Design review of a minibinder against a heavy-metal-associated domain

The target was a heavy-metal-associated domain-containing protein from a Cloacimonadota bacterium, or possibly one domain of that protein. Its site comprised a helix and the neighbouring edge and face of a β-sheet.

Target sequence: MEKTIIIGIDGMRCNSCTANVERELSGLPGVKLVQVDLELEEARVTFDESLVDTQLFDKTIASLGFSVRNITQG

Starting binder, 84 residues: SPKFSIEVPGFFIEKQDGGFVGVISDNVDLDALEKALDEVIKQDPEVKKEAKEAIEEMKEEAKKQGLLTPKKQEALDFAIDFLQ

Structure prediction before any mutation:
């Protein structure tokens, strides 16, 4: 079942930073679409919730050196 | 295995059976996107229609599910027009 969440990401301030987030999130199993907004410091992720959970998104973003500000439903 | 993929900073699409995996951001380098699209078509002209359809699907999903800003729409429309 497809679900969309909005992940607020602190520290995402430049294009190369967003490219890393985009690449790592889109490579996770079950992710279909990643939409990054640098101005809002958000990533909107559409995914199959049977294949991946939101804790993996949190872990992935943290591993890149950013902080998850919040996760809300899309 | 994917049937094709296009990857530049801020714009990624990979065609899979039954769908796509994609990335779209506000900061797509349109010159890089044009070169990537041209290279895919040159290597396999048969994928041109599939690429256009997949990018159209990504545009519709982005509209439905998220923030389809003018910059994201510009990049998607550029690619779709290029693949006509």
């Amino acid at each position: 079942m497809e679900k969309t969440i909005i992940i607020g990401i602190d520290g995402m301030r430049c294009n190369s930073c967003t490219a890393n987030v985009e690449r790592e999130l889109s490579g996770l199993p079950g992710v279909k679409l990643v939409q990054v907004d640098l101005e809002l410091e958000e990533a909107r992720v559409t995914f199959d919730e049977s294949l991946v959970d939101t804790q993996l998104f949190d872990k992935t973003i943290a591993s890149l050196g950013f902080s998850v500000r919040n996760i809300t439903q899309g | 295995s994917p049937k094709f993929s296009i990857e530049v900073p801020g714009f990624f699409i990979e065609k899979q059976d039954g769908g796509f995996v994609g990335v779209i951001s506000d900061n797509v380098d349109l010159d890089a996107l044009e070169k990537a699209l041209d290279e895919v078509i040159k290597q396999d002209p048969e994928v041109k229609k599939e690429a256009k359809e997949a990018i159209e699907e990504m545009k519709e999903e982005a509209k439905k599910q998220g923030l389809l800003t003018p910059k994201k729409q510009e990049a998607l429309d550029f690619a779709i027009d290029f693949l006509q």

The binder's third strand initially paired with the sheet edge at target Lys32, Val34 and Val36, while its second helix lay against the sheet. All structures and effects on binding came from prediction, so they were presumably reasonable guesses, but none was measured. Each variant was made from the running best and compared with it.

1. Binder valine 23, which rested against target Glu22 from the pairing strand, was mutated to glutamine. The variant ranked far worse than the start. It had no reliable bound pose, which suggested that a longer, polar side chain fitted poorly beside the target helix.

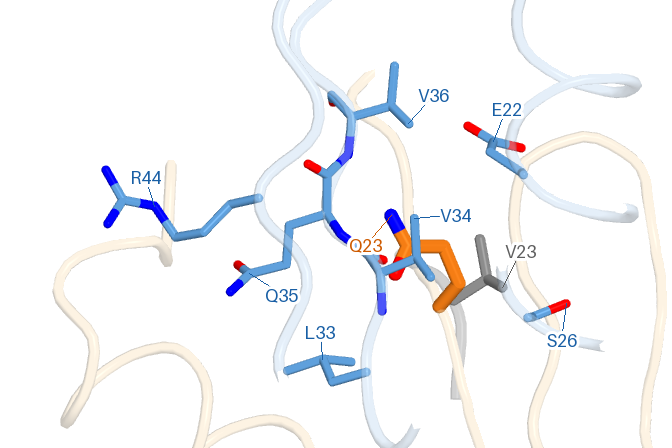
Valine 23 (gray) to glutamine (orange), overlaid on the earlier pose, with target residues including Glu22, Ser26 and Val34 in blue. Dashes in these pictures mark polar contacts in a single prediction; the text goes by what most predictions agree on, which may be fewer bonds.

2. The same valine 23, next to target Glu22, was changed to isoleucine. This too was a large predicted loss, and the binder could not be placed with confidence. Isoleucine keeps valine's hydrophobic, branched character and adds only one carbon, so space here was probably tight.

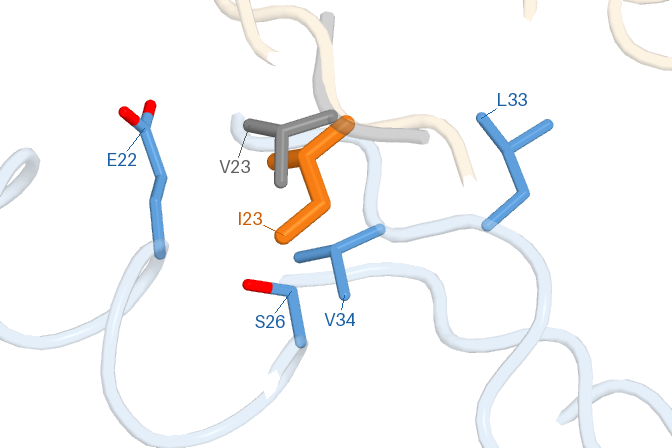
Valine 23 to isoleucine, overlaid on the earlier pose beside target Glu22, Ser26, Leu33 and Val34.

3. This variant combined asparagine 27 to lysine, glutamate 61 to tyrosine, glutamine 65 to methionine and leucine 67 to tyrosine. Binder Asn27 had hydrogen-bonded to target Asn15, Glu61 had formed a salt bridge with target Lys32, Gln65 had bonded to target Thr4 and Arg44, and Leu67 had grazed target Gln35 and Arg44. The set was computed to be strongly unfavorable. No dependable pose emerged; lost polar pairings may have contributed, but no single mutation could be blamed.

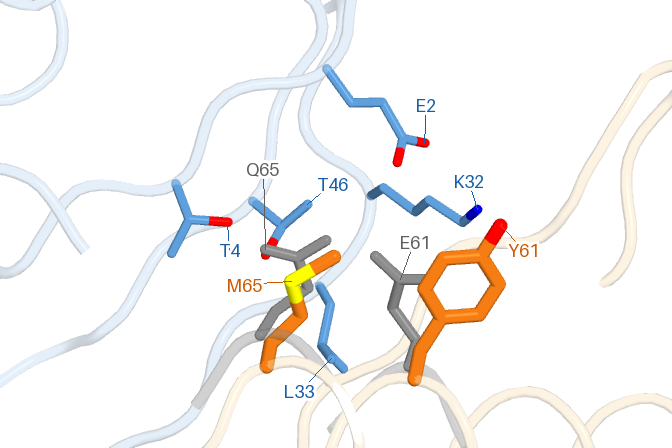
Glutamate 61 to tyrosine and glutamine 65 to methionine, overlaid on the earlier pose near target Thr4, Lys32, Leu33 and Thr46.

4. Phenylalanine 12 to tryptophan came with phenylalanine 20 to valine, aspartate 26 to leucine and leucine 67 to phenylalanine. Binder Phe12 had brushed target Ser26, Phe20 had leaned on target Lys32, Asp26 had sat near the like charge of target Asp37, and Leu67 had skimmed the sheet. The combination ranked far worse, and its placement was uncertain. Any relief of charge repulsion was apparently outweighed.

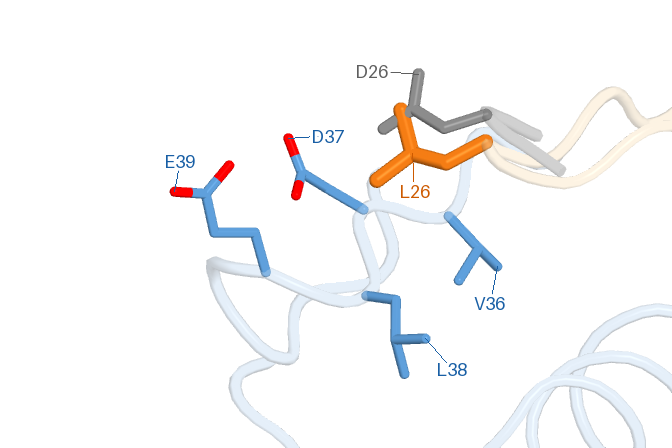
Aspartate 26 to leucine, overlaid on the earlier pose near target Val36, Asp37, Leu38 and Glu39.

5. Glutamate 7 to tyrosine replaced a residue of the binder's first strand that formed a salt bridge with target Arg23. The mutation was predicted to be very harmful. No credible complex resulted, plausibly because neutral tyrosine could not supply the arginine's countercharge.

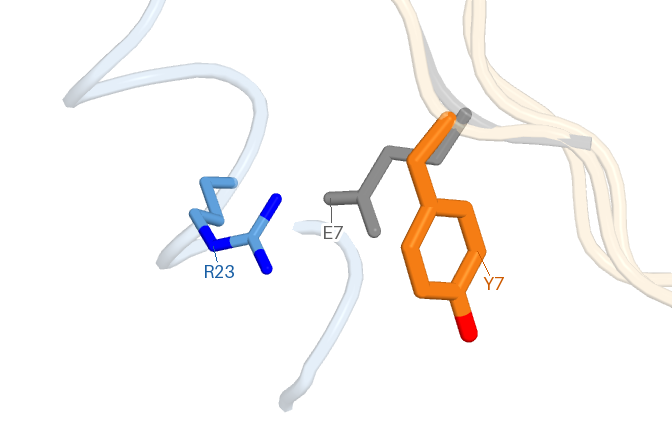
Glutamate 7 to tyrosine, overlaid on the earlier pose beside target Arg23.

6. Binder glycine 66, in light contact with target Gln35 and Arg44, was mutated to serine. The variant ranked worse and lacked a trustworthy pose. Glycine just past a helix often adopts backbone angles that other residues resist, so serine may have strained this loop.

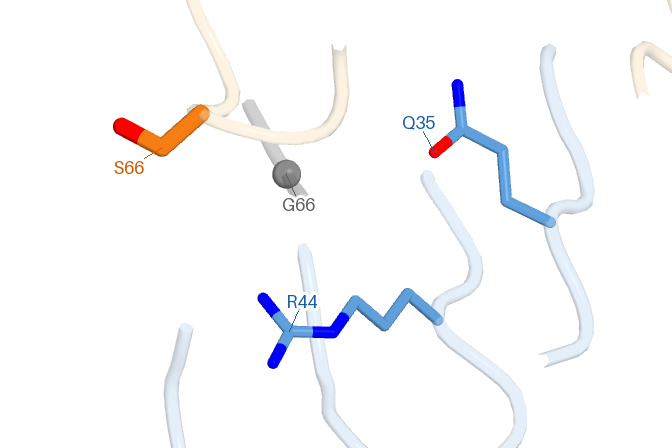
Glycine 66 to serine, with target Gln35 and Arg44.

7. Valine 23 to tyrosine was paired with lysine 72 to isoleucine. Binder Val23 had contacted target Glu22, and Lys72, in the third helix, had lain against target Gln35. A large predicted loss followed, leaving the start as the running best. The pose was unresolved. Crowding at position 23 would have matched variants 1 and 2, although the lysine mutation could also have mattered.

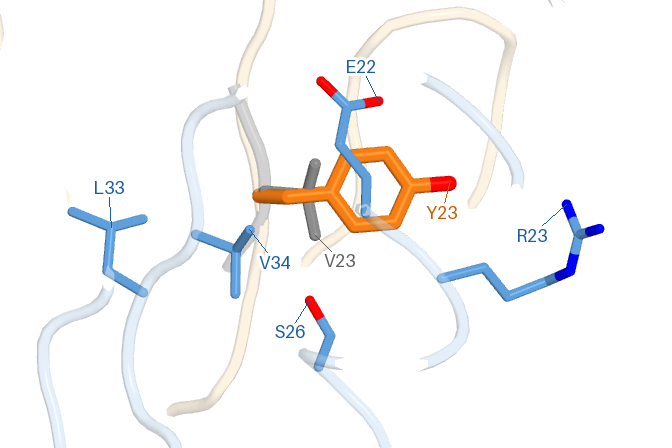
Valine 23 to tyrosine, with target Glu22, Arg23, Ser26 and Val34.

8. Leucine 67 to glutamine altered the binder loop residue that only grazed target Gln35 and Arg44. This variant ranked better and became the running best. Gln67 packed against both residues, while binder Glu7 gained packing with target Arg23 and binder Val21 with target Ser26. An amide probably suited this polar patch better than a hydrocarbon did.

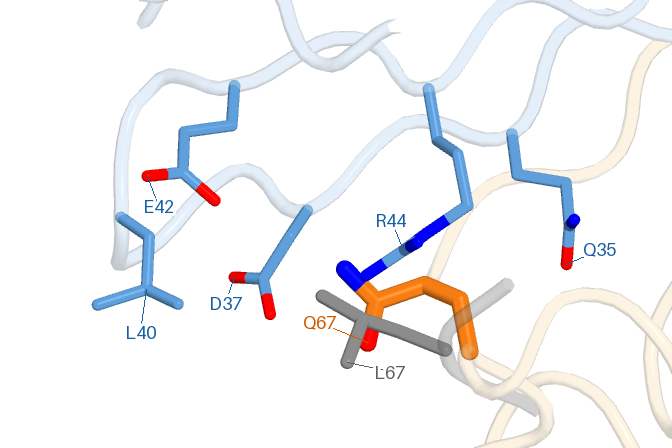
Leucine 67 to glutamine, with target Gln35, Asp37 and Arg44.

9. Phenylalanine 12 to arginine accompanied glutamine 67 to arginine. In the running best, Phe12 lay against target Arg23, and Gln67 against target Gln35 and Arg44. The pair was computed to be favorable and was carried forward. Binder Arg12 hydrogen-bonded to target Ser26, and Arg67 formed a salt bridge with target Asp37 despite lying near the positive Arg44. Binder Ala62 also gained a backbone hydrogen bond to target Gln35. Either arginine's new pairing could have explained the gain.

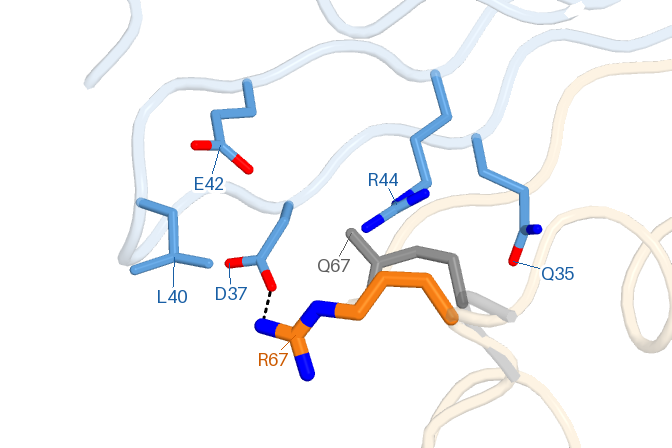
Glutamine 67 to arginine, with target Gln35, Asp37, Glu42 and Arg44.

10. Binder isoleucine 24 was mutated to threonine. Its backbone had paired with target Val34 and Val36, and it had packed against target Gln35. The result ranked far worse, with no convincing pose. The smaller, more polar side chain probably gave the strand pairing less supporting packing.

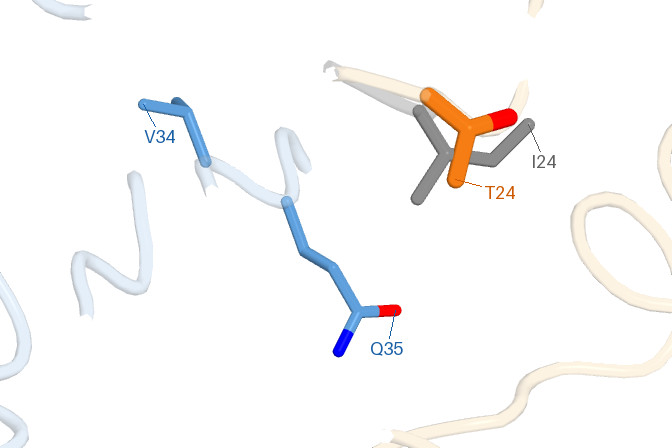
Isoleucine 24 to threonine, overlaid on the earlier pose beside target Val34 and Gln35.

11. The mutations were arginine 12 to glutamate, serine 25 to lysine, alanine 62 to valine and glutamine 65 to arginine. Binder Arg12 had bonded to target Ser26, Ser25 had touched target Val36, Ala62 had bonded to target Gln35, and Gln65 had bonded to target Leu33, Gln35, Arg44 and Thr46. Together they were predicted to be very harmful. Binder Lys25 and Arg65 formed salt bridges with target Glu22 and Glu2, respectively, and Val62 packed against target Gln35. However, the hydrogen bonds at positions 12 and 65 disappeared, as did binder Glu7's bridge to target Arg23 and Lys72's hold on target Gln35. The new charge pairs apparently did not compensate.

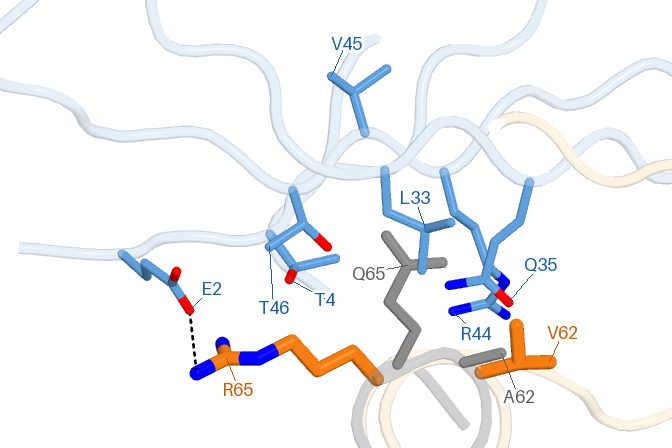
Glutamine 65 to arginine and alanine 62 to valine, with target Glu2, Gln35 and Thr46.

12. Isoleucine 24 to methionine was combined with arginine 67 to tyrosine. Binder Ile24 had paired with the sheet edge, and Arg67 had bridged to target Asp37. The outcome was a predicted loss. Met24 preserved the pairing, and Tyr67 lay on target Gln35, Asp37 and Arg44 while hydrogen-bonding to target Glu42. The missing salt bridge may have mattered, as may lost neighbouring contacts such as binder Ser25 with target Val36.

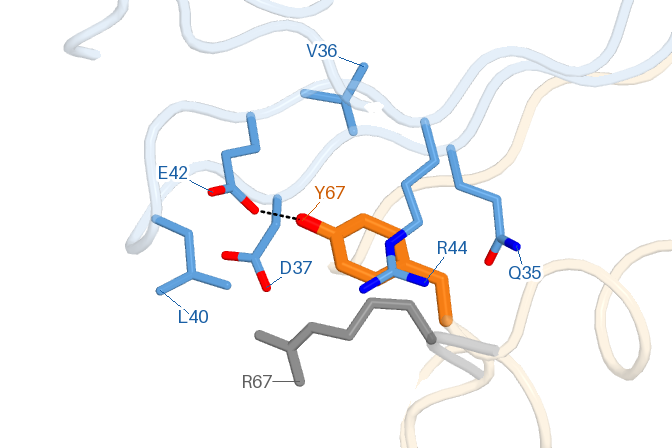
Arginine 67 to tyrosine, with target Gln35, Asp37, Glu42 and Arg44.

13. Phenylalanine 20 to leucine and valine 23 to phenylalanine changed pairing-strand residues that touched target Lys32 and Glu22, respectively. The variant ranked far worse and could not be reliably positioned. Excess bulk at position 23 was again plausible, though not separable from the loss of Phe20.

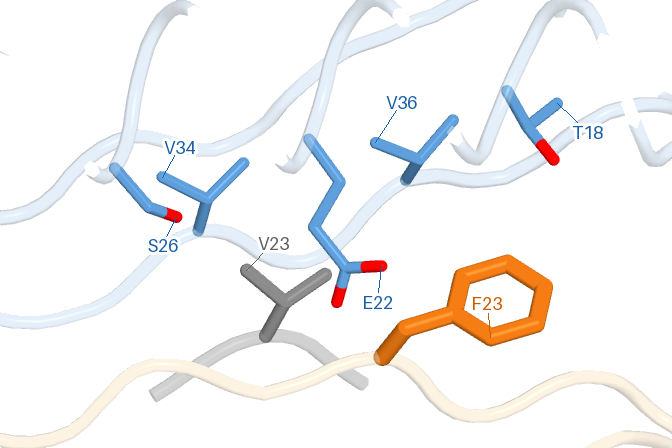
Valine 23 to phenylalanine, with target Thr18, Glu22, Ser26 and Val34.

14. Arginine 12 to glutamate was tried with glycine 22 to methionine. Binder Arg12 had bonded to target Ser26, and Gly22 had paired backbone to backbone with target Lys32 and Val34. This was computed to be strongly unfavorable, and no firm pose was available to explain it. A side chain at position 22 might have crowded the strand, but Glu12 had also appeared in variant 11.

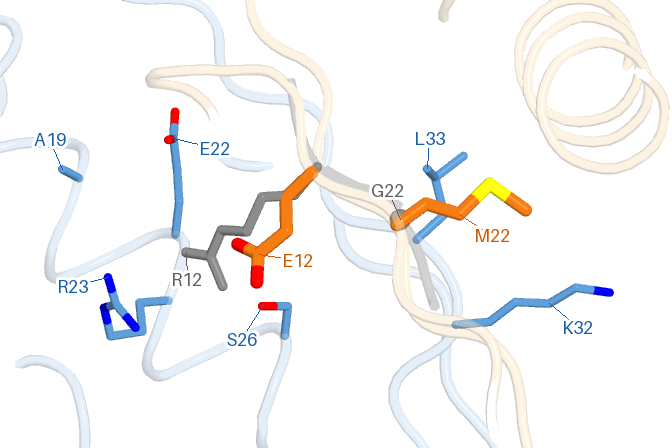
Glycine 22 to methionine and arginine 12 to glutamate, overlaid on the earlier pose near target Glu22, Ser26, Lys32 and Leu33.

15. Binder asparagine 27, which hydrogen-bonded to target Asn15 and packed against it and Leu38, was mutated to glutamate. Predicted to be helpful, the mutation joined the running best. Glu27 kept the packing and made a backbone hydrogen bond with target Asn15. Binder Ser25 gained a bond to that same asparagine, and binder Gly10 a backbone bond to target Glu22, although some sheet contacts were lost. With no new salt bridge, a shift in seating seemed the likelier cause.

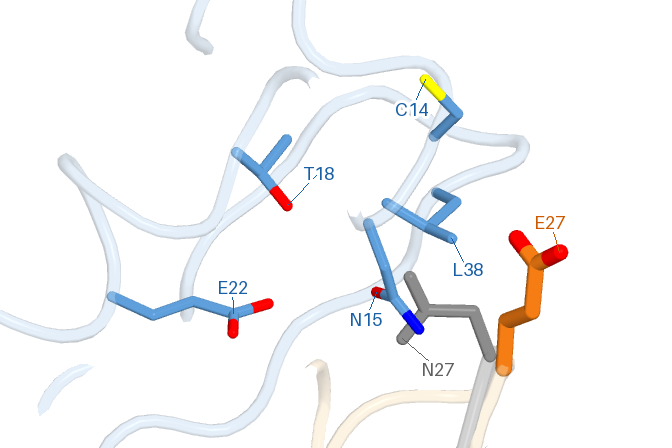
Asparagine 27 to glutamate, with target Asn15, Thr18, Glu22 and Leu38.

16. Glutamine 65 to leucine replaced a binder residue that then hydrogen-bonded to target Thr4 and had a backbone bond with target Arg44. The predicted loss was large, and the pose became uncertain. Leucine's side chain cannot hydrogen-bond, which suggested that this part of the sheet needed a polar partner.

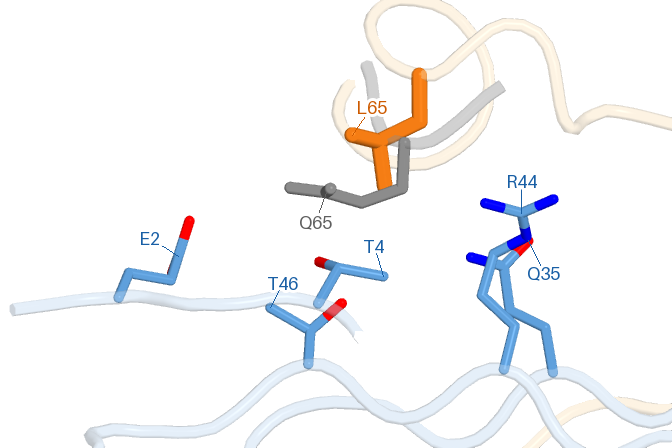
Glutamine 65 to leucine, overlaid on the earlier pose near target Thr4, Gln35, Arg44 and Thr46.

17. This variant combined glutamate 57 to serine, alanine 62 to valine, lysine 63 to glutamate and arginine 67 to glutamine. Binder Glu57 and Lys63 had made no persistent target contact, Ala62 had brushed target Leu33 and Gln35, and Arg67 had bridged to target Asp37. The set ranked better and was kept. Val62 packed against target Gln35 and Gln67 against target Arg44, while Ser57 and Glu63 found no steady partner. Binder Gln65 gained hydrogen bonds to target Gln35 and Thr46, and binder Lys72 to target Gln35. A closer fit around Gln35 may have outweighed losses that included the salt bridge and binder Ile24's pairing with target Val36, but no mutation was isolated.

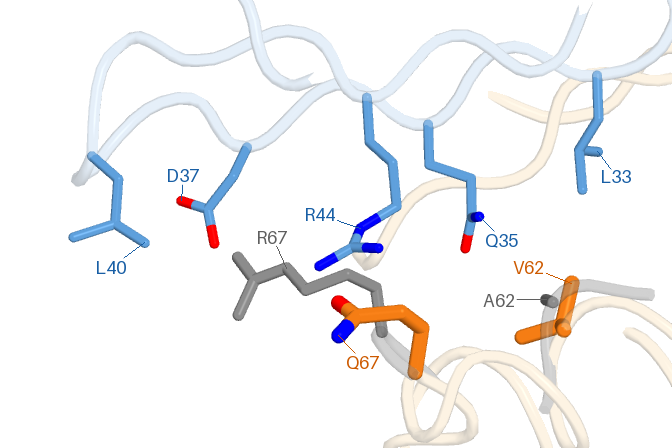
Arginine 67 to glutamine and alanine 62 to valine, with target Leu33, Gln35, Asp37 and Arg44.

Variant 17 was the overall best and ranked far better than the start, with a confidently predicted interface. It differed from the start at Arg12, Glu27, Ser57, Val62, Glu63 and Gln67.

Final binder: SPKFSIEVPGFRIEKQDGGFVGVISDEVDLDALEKALDEVIKQDPEVKKEAKEAIESMKEEVEKQGQLTPKKQEALDFAIDFLQ

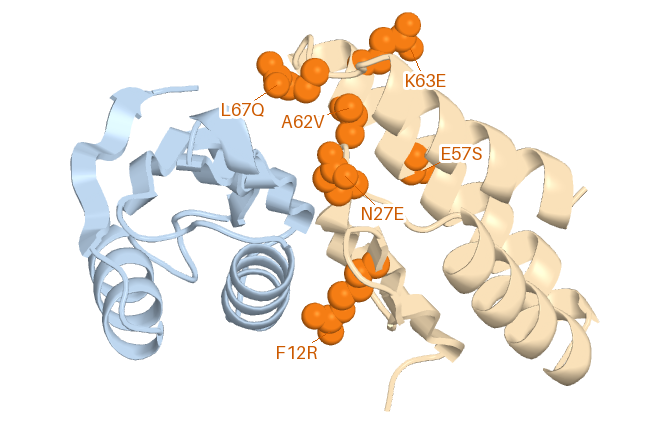
The final complex, with the target pale blue, the binder pale orange and side chains that differ from the start as orange spheres.

The predictions favored a binder strand paired with target Lys32 and Val34, with glycine retained at position 22, a compact valine at 23 against target Glu22, and hydrophobic isoleucine at 24 against target Gln35. On the sheet face, they favored surrounding Gln35 with packing from binder Val62 and hydrogen bonds from binder Gln65 and Lys72. Binder Met58 and Glu61 covered target Leu33, and polar Gln67 met target Arg44. Along the target helix, the favored design offered Arg12 and Val21 to target Ser26, and glutamate was preferred over asparagine at binder position 27. Support for Arg12 and Val62 came only from combined mutations.

The predictions disfavored larger side chains at binder position 23, threonine at 24, leucine at 65, serine at 66 and tyrosine in place of Glu7. Added salt bridges did not guarantee a predicted gain when existing polar contacts were lost with them.